# Reading a minibinder interface on a fungal lectin domain

The target is a CCL2-like lectin domain-containing protein from Sphaerobolus stellatus, possibly just one domain of it.

Target sequence: MQFLYIFTAFLLAPQVSFSLVTSPADGHYAILNAIISPQGSPVAITFNGNGNAAIVTPFIPGALNQTWTLTSASATTQTVHSTLNGLEVQPATGGDFIIVATPAGNAWTITTGTYTLIQNTRNTTSVGVAASTSGETVTIISGSGTSRERWVLLPV

Starting minibinder, 68 residues: MKLNMDEIAELATELAFERMANREEDGNYGEEFLAVRRRVSEQFRRLEELGIESLTEEEAEELFEAAQ

Modelled complex:
Amino acid sequence: MQFLYIFTAFLLAPQVSFSLVTSPADGHYAILNAIISPQGSPVAITFNGNGNAAIVTPFIPGALNQTWTLTSASATTQTVHSTLNGLEVQPATGGDFIIVATPAGNAWTITTGTYTLIQNTRNTTSVGVAASTSGETVTIISGSGTSRERWVLLPV
Amino acid sequence: MKLNMDEIAELATELAFERMANREEDGNYGEEFLAVRRRVSEQFRRLEELGIESLTEEEAEELFEAAQ
Repeated sequence: MQFLYIFTAFLLAPQVSFSLVTSPADGHYAILNAIISPQGSPVAITFNGNGNAAIVTPFIPGALNQTWTLTSASATTQTVHSTLNGLEVQPATGGDFIIVATPAGNAWTITTGTYTLIQNTRNTTSVGVAASTSGETVTIISGSGTSRERWVLLPV
Repeated sequence: MKLNMDEIAELATELAFERMANREEDGNYGEEFLAVRRRVSEQFRRLEELGIESLTEEEAEELFEAAQ
């Protein structure tokens, strides 16, 4: 229930800090985890094989396995595909992680500003990581309001 | 009273994003994030070199405020 109030309050907040809650433009992005941690490079969502869980690995500018295409699916949702091969980011069946697999039209609610949230359209869960560490599985977590579920979109 | 390294990282992240939200409208936040992260990561590297594994909240705020 906290996330519903958070979104409502955020949308109703005064616009003193310039509106920070918008859908990102369709395009190509690296998707960096927002946690600033002792590890040197930020970690980016990384394609890890067809049908496999996505992972985070150190960001490498220009890496095709870290480049994702966001495409509008509705007025408020977007699909996410690997720019390398067109496979789609989807919730895993039977687990709390995302996979990258044959497209099925799986749309996400993506909101961006200073940081970005990638949220399941049907509940309050978000794309996140347990740790901002290379090799960690990209998961679907209950919205905690922490940096583990926050991302930075870097246009590429 | 002391924050462990995970708590320090969360605080540093919060401070960085508060500063970015206040500095510039709509700029390329990805590039700004990379720049800020590089500066903050240098402070983490220094803590590691000195063998420091915890800070008070006040110490962490002062350290990462200077990195901004």

The target's site combines strand residues, including L32, R150, V152 and L154, with loops spanning A34–P42, G113–Y115 and G145–S147. Two binder helices face it.

Every structure here, and every verdict on whether binding rises, falls or holds, comes from computation rather than experiment. Each variant edits the parent, the best binder so far.

## 1. A9S

Binder A9, in helix 1, only grazes target I36 and S37. Is A9S likely to gain or lose affinity?

Result: It is likely to gain affinity. S9 hydrogen-bonds to the target's I36 backbone, so its small hydroxyl probably supplies an extra anchor. Binder E10 also gains a bond to the target's S147 backbone. This variant becomes the parent.

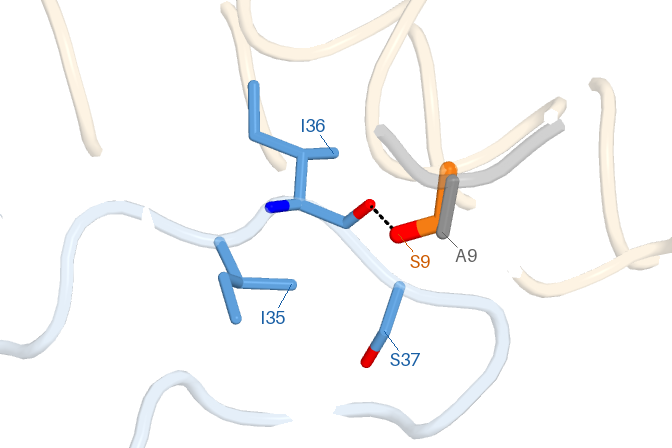
A9S near target I35, I36 and S37, with the old side chain gray, the new one orange and target residues blue. Here and below, any dashes link polar atoms that lie close in one sampled model; the text goes by what most predictions agree on, which may be fewer bonds.

## 2. T13Y

Binder T13, in helix 1, hydrogen-bonds to the target's I36 backbone. Does T13Y make the binder stickier?

Result: No, it is predicted to be far less sticky. No reliable pose emerges. Tyrosine's hydroxyl sits beyond a bulky ring, probably too far out to make threonine's bond. The parent stays.

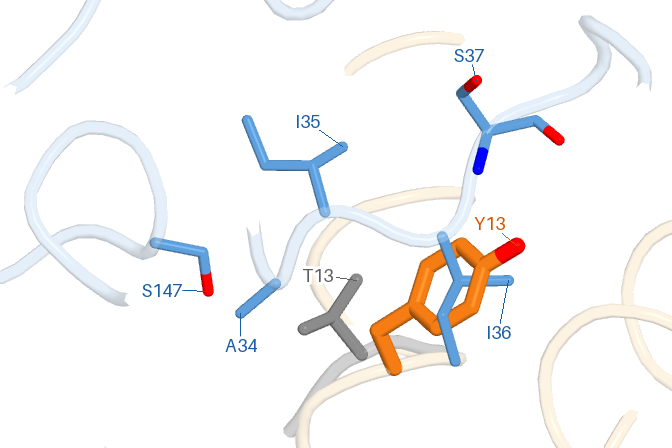
T13Y near target A34, I35, I36, S37 and S147.

## 3. F17M

Binder F17, in helix 1, rests against target A34, T114, Y115 and V152. Would F17M hurt binding?

Result: Yes, it is predicted to hurt. M17 keeps T114 and Y115 but loses A34 and V152, while contacts shift elsewhere. A flexible chain seems to fill this patch less well than a flat ring. The edit is dropped.

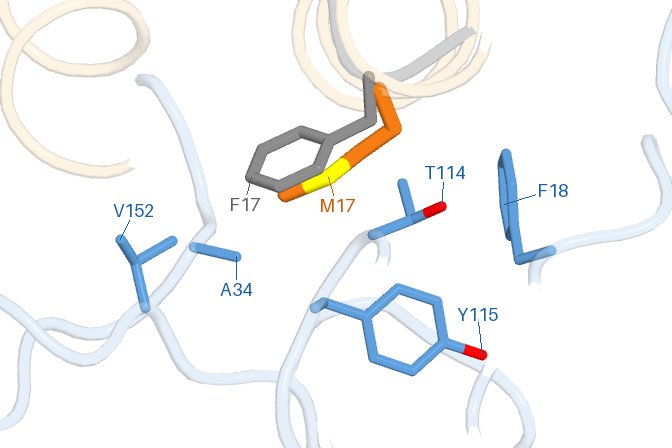
F17M near target A34, T114, Y115 and V152.

## 4. L34Y

Binder L34, in helix 2, touches target P42. Is the L34Y version a better binder than the parent?

Result: No, it is expected to be much poorer. Its placement is uncertain, but a larger ring with a polar tip may not fit this nonpolar surface. L34 remains.

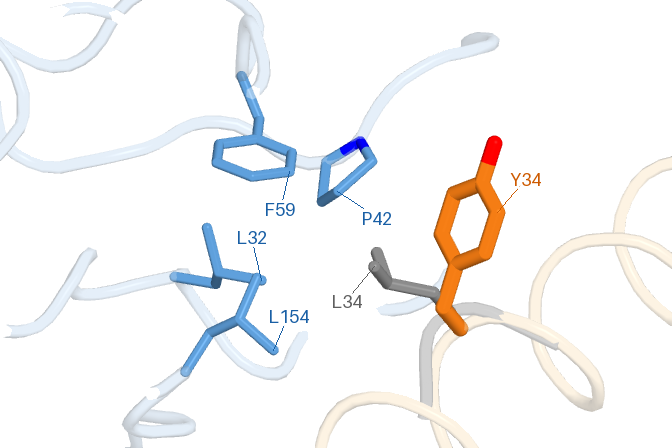
L34Y near target L32, P42, F59 and L154.

## 5. T13S

Binder T13 offers its hydroxyl to the target's I36 backbone. If only edits that improve binding are kept, does T13S qualify?

Result: It does not; predicted binding falls sharply, with no dependable pose. Serine retains a hydroxyl, so that group alone is apparently insufficient. Threonine's methyl may orient it or fill space beside it.

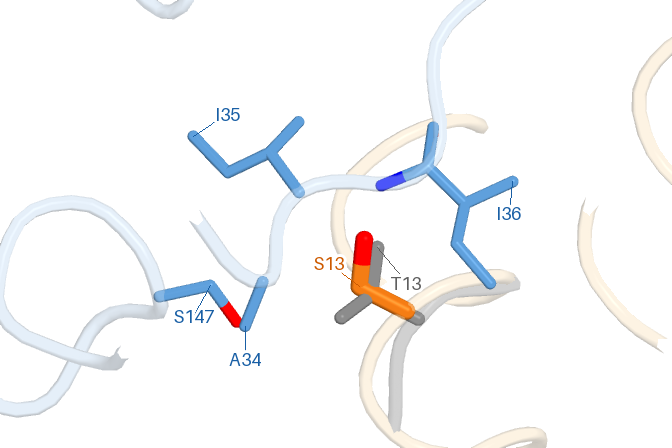
T13S near target A34, I35, I36 and S147.

## 6. F33L

Binder F33, in helix 2, contacts target L32, A34, I36, P42 and V152. Is binding enhanced by F33L?

Result: No, predicted binding is greatly diminished, and the docking is uncertain. Leucine is hydrophobic too, but probably cannot span this broad patch. The parent stands.

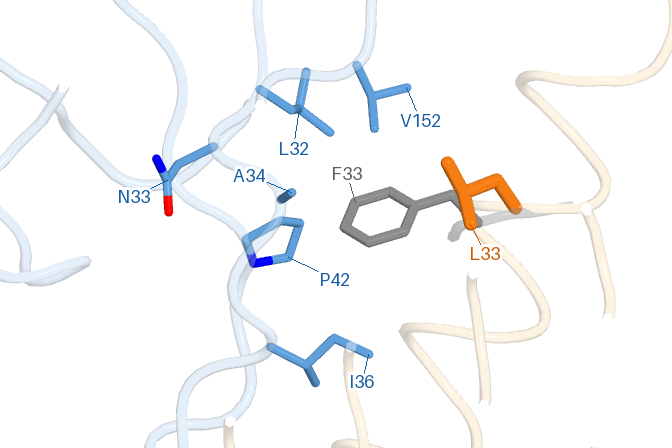
F33L near target L32, A34, I36, P42 and V152.

## 7. A12V

Binder A12, in helix 1, just brushes target I36. Is A12V likely to gain or lose affinity?

Result: A gain is likely. V12 packs against I36, its two extra methyl groups presumably closing a gap beside that hydrophobic side chain. The new parent carries A9S and A12V.

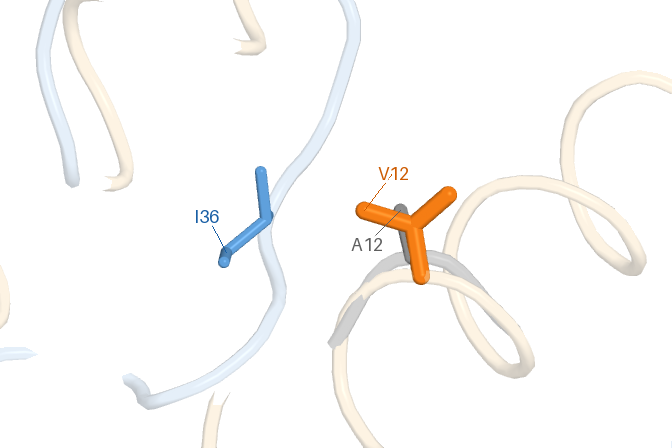
A12V beside target I36.

## 8. F44G

Binder F44, in helix 2, lies against target I36, S37 and P38. Does F44G make the binder stickier?

Result: No, it should be far less sticky. No convincing pose is found. Glycine removes the side chain covering this loop and may also loosen the helix. The edit is discarded.

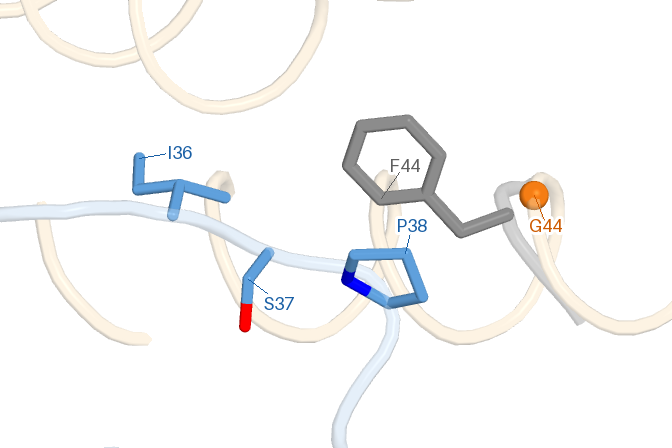
F44G near target I36, S37 and P38.

## 9. F33L

In the parent that now includes V12, binder F33 touches target L32, A34, I36 and V152. Would F33L hurt binding here?

Result: Yes, it is predicted to hurt badly, again without a trustworthy pose. The added packing from V12 apparently cannot compensate for the missing ring. F33 stays.

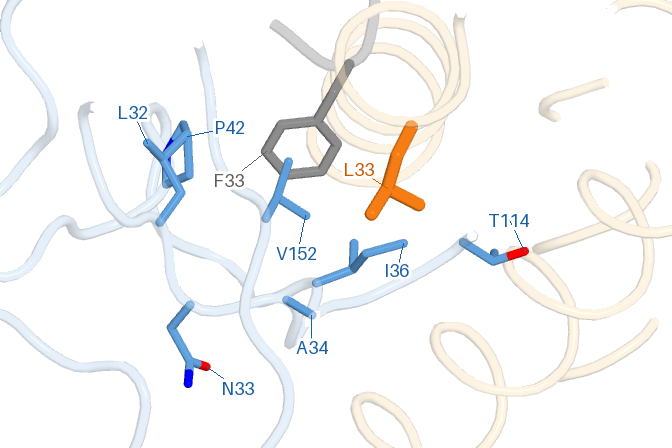
F33L near target L32, A34, I36, T114 and V152.

## 10. R37L

Binder R37, in helix 2, packs against target I36, S41 and P42, and hydrogen-bonds to target S37 and the backbone of Q39, G40 and S41. Does R37L give a better binder?

Result: No, the prediction is a poorer one. L37 touches target G40, S41 and P42 but makes no hydrogen bonds. Packing alone seems a weak substitute for arginine's donors, and the parent is retained.

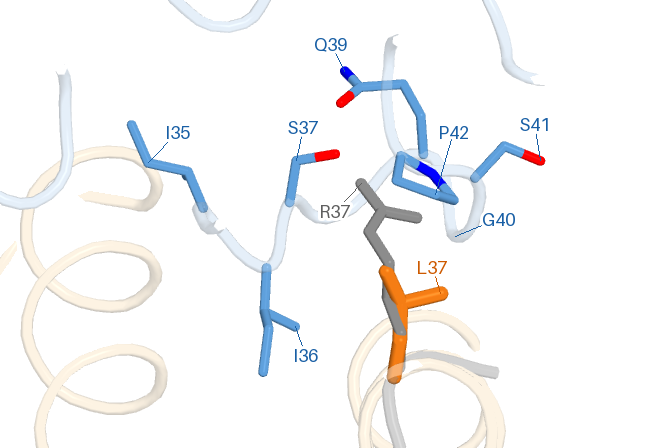
R37L near target I36, S37, Q39, G40, S41 and P42.

## 11. F44L

Binder F44 covers target I36, S37 and P38. Does F44L qualify as an improvement?

Result: It qualifies; predicted binding rises greatly. L44 touches the same three residues. Binder E48 gains contact with target P38, while binder F33 and R37 lose some contacts. These shifts do not explain so large a gain, though leucine may sit more comfortably against the loop. F44L joins the parent.

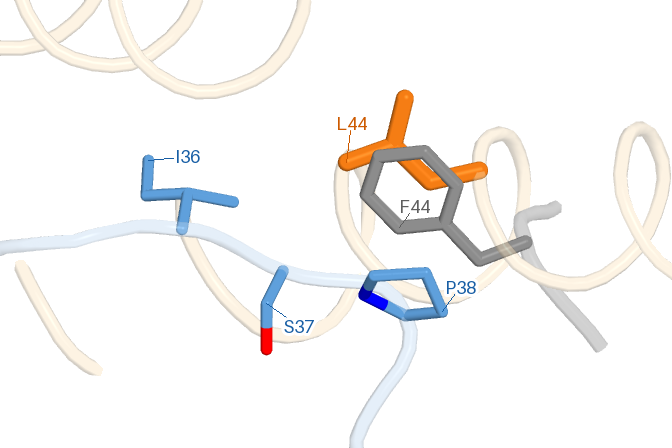
F44L near target I36, S37 and P38.

## 12. L34E

Binder L34 now contacts target L32, P42 and L154. Is binding enhanced by L34E?

Result: No, computed binding is strongly diminished, leaving no credible pose. Burying a charge among these nonpolar residues is probably costly. Together with L34Y, this suggests a preference for a medium-sized hydrophobe. The parent is unchanged.

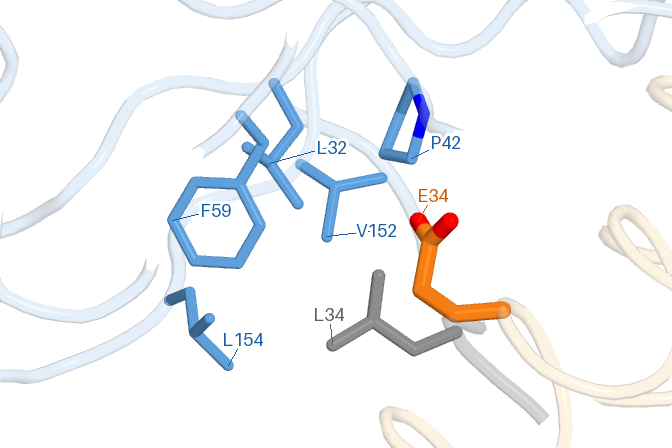
L34E near target L32, P42, F59, V152 and L154.

## 13. V40N

Binder V40, in helix 2, leans on target I36. Is V40N likely to gain or lose affinity?

Result: Likely neither; affinity probably holds. N40 only skims I36 and binder V12 loses its packing there, while binder F33 picks up target L32 and P42. These changes may offset one another. The parent keeps V40.

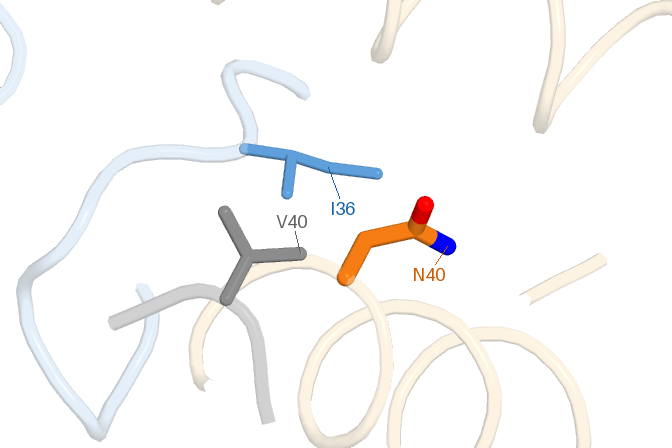
V40N beside target I36.

## 14. L44V

Binder L44 sits against target I36, S37 and P38. Does L44V make the binder stickier?

Result: No, it is predicted to be much less sticky, with no clear pose. Valine is shorter and less suited to helices than leucine. Like glycine, it probably cannot reach across the loop. L44 is kept.

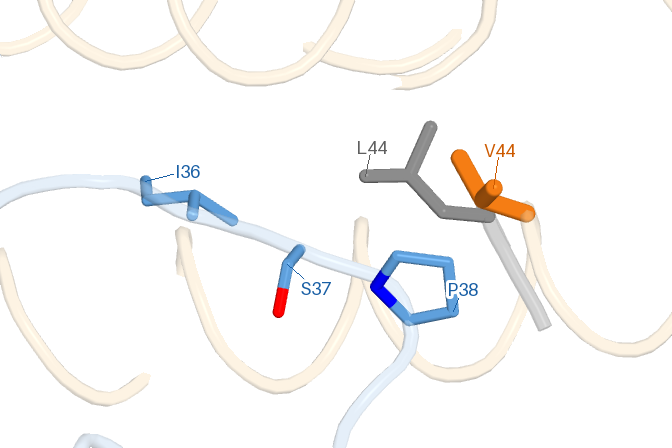
L44V near target I36, S37 and P38.

## 15. T13E

Binder T13 bonds to the target's I36 backbone and now also packs against target S147. Would T13E hurt binding?

Result: Yes, it is expected to hurt severely, and no pose is secure. Glutamate is longer, charged and lacks the hydroxyl. Since tyrosine and serine also fare badly, both threonine's shape and its bonding seem to matter. T13 remains.

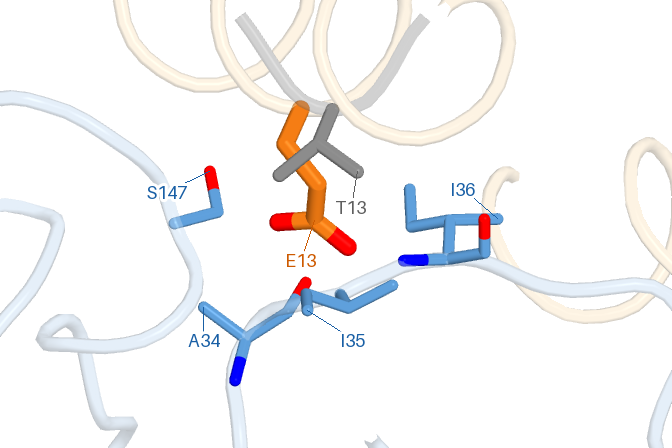
T13E near target A34, I35, I36 and S147.

## 16. R37E

Binder R37 touches target I36 and P42 and hydrogen-bonds to target S37 and the Q39 backbone. Is the R37E version a better binder?

Result: No, it is modelled as far poorer. E37 packs against target I36, S41 and P42 but loses the hydrogen bonds. Like leucine, it cannot donate them, and its negative charge may also repel backbone carbonyls. The edit is set aside.

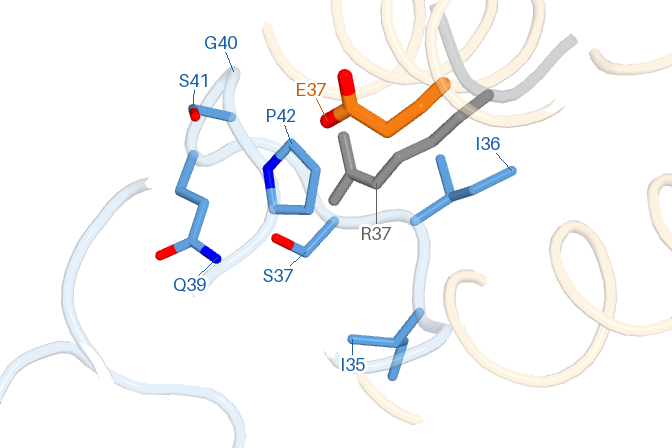
R37E near target I36, S37, Q39, G40, S41 and P42.

## 17. F17Y

Binder F17 nestles among target A34, T114, Y115 and V152. Does F17Y qualify as an improvement?

Result: It does not; predicted binding drops steeply, without a well-defined pose. The only addition is a hydroxyl, which may clash or be buried without a partner. The parent stands.

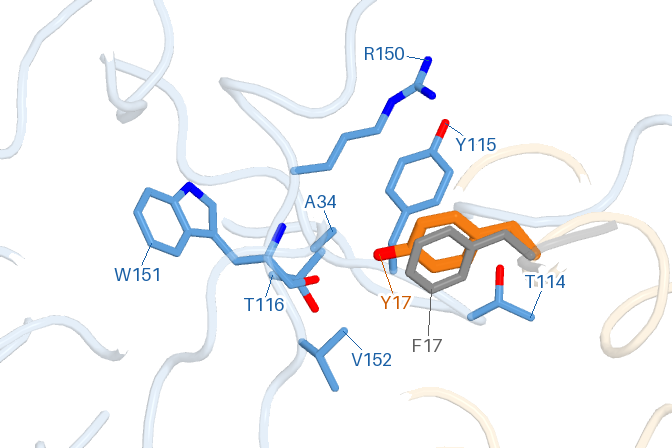
F17Y near target A34, T114, Y115, R150 and V152.

## What this target wants

The best design combines A9S, A12V and F44L. It has a confidently modelled interface and is predicted to bind far better than the start.

Final sequence: MKLNMDEISELVTELAFERMANREEDGNYGEEFLAVRRRVSEQLRRLEELGIESLTEEEAEELFEAAQ

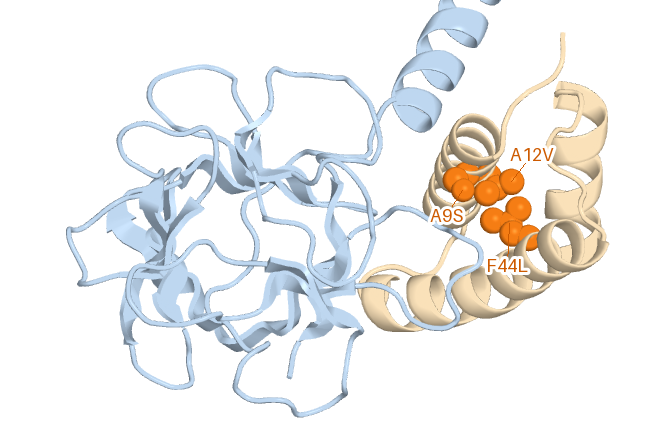
The final complex, with the target pale blue, the binder pale orange and the side chains of A9S, A12V and F44L as orange spheres.

The predictions favor surrounding target I36. Binder S9 and T13 bond to its backbone, while binder V12, F33, R37, V40 and L44 pack against it. Around this center, they favor phenylalanine at binder positions 17 and 33, over target A34 and V152, and leucine at 34 and 44. Arginine at 37 supplies donors to the target's S37–Q39 loop. Binder E10 and E14 form salt bridges with target R150, though no edit tests their contribution. Binder position 40 tolerates asparagine.

The predictions disfavor serine, tyrosine or glutamate at binder position 13, methionine or tyrosine at 17, and leucine at 33. They also argue against a polar ring or negative charge at 34, losing the donors at 37, and anything as short as valine at 44.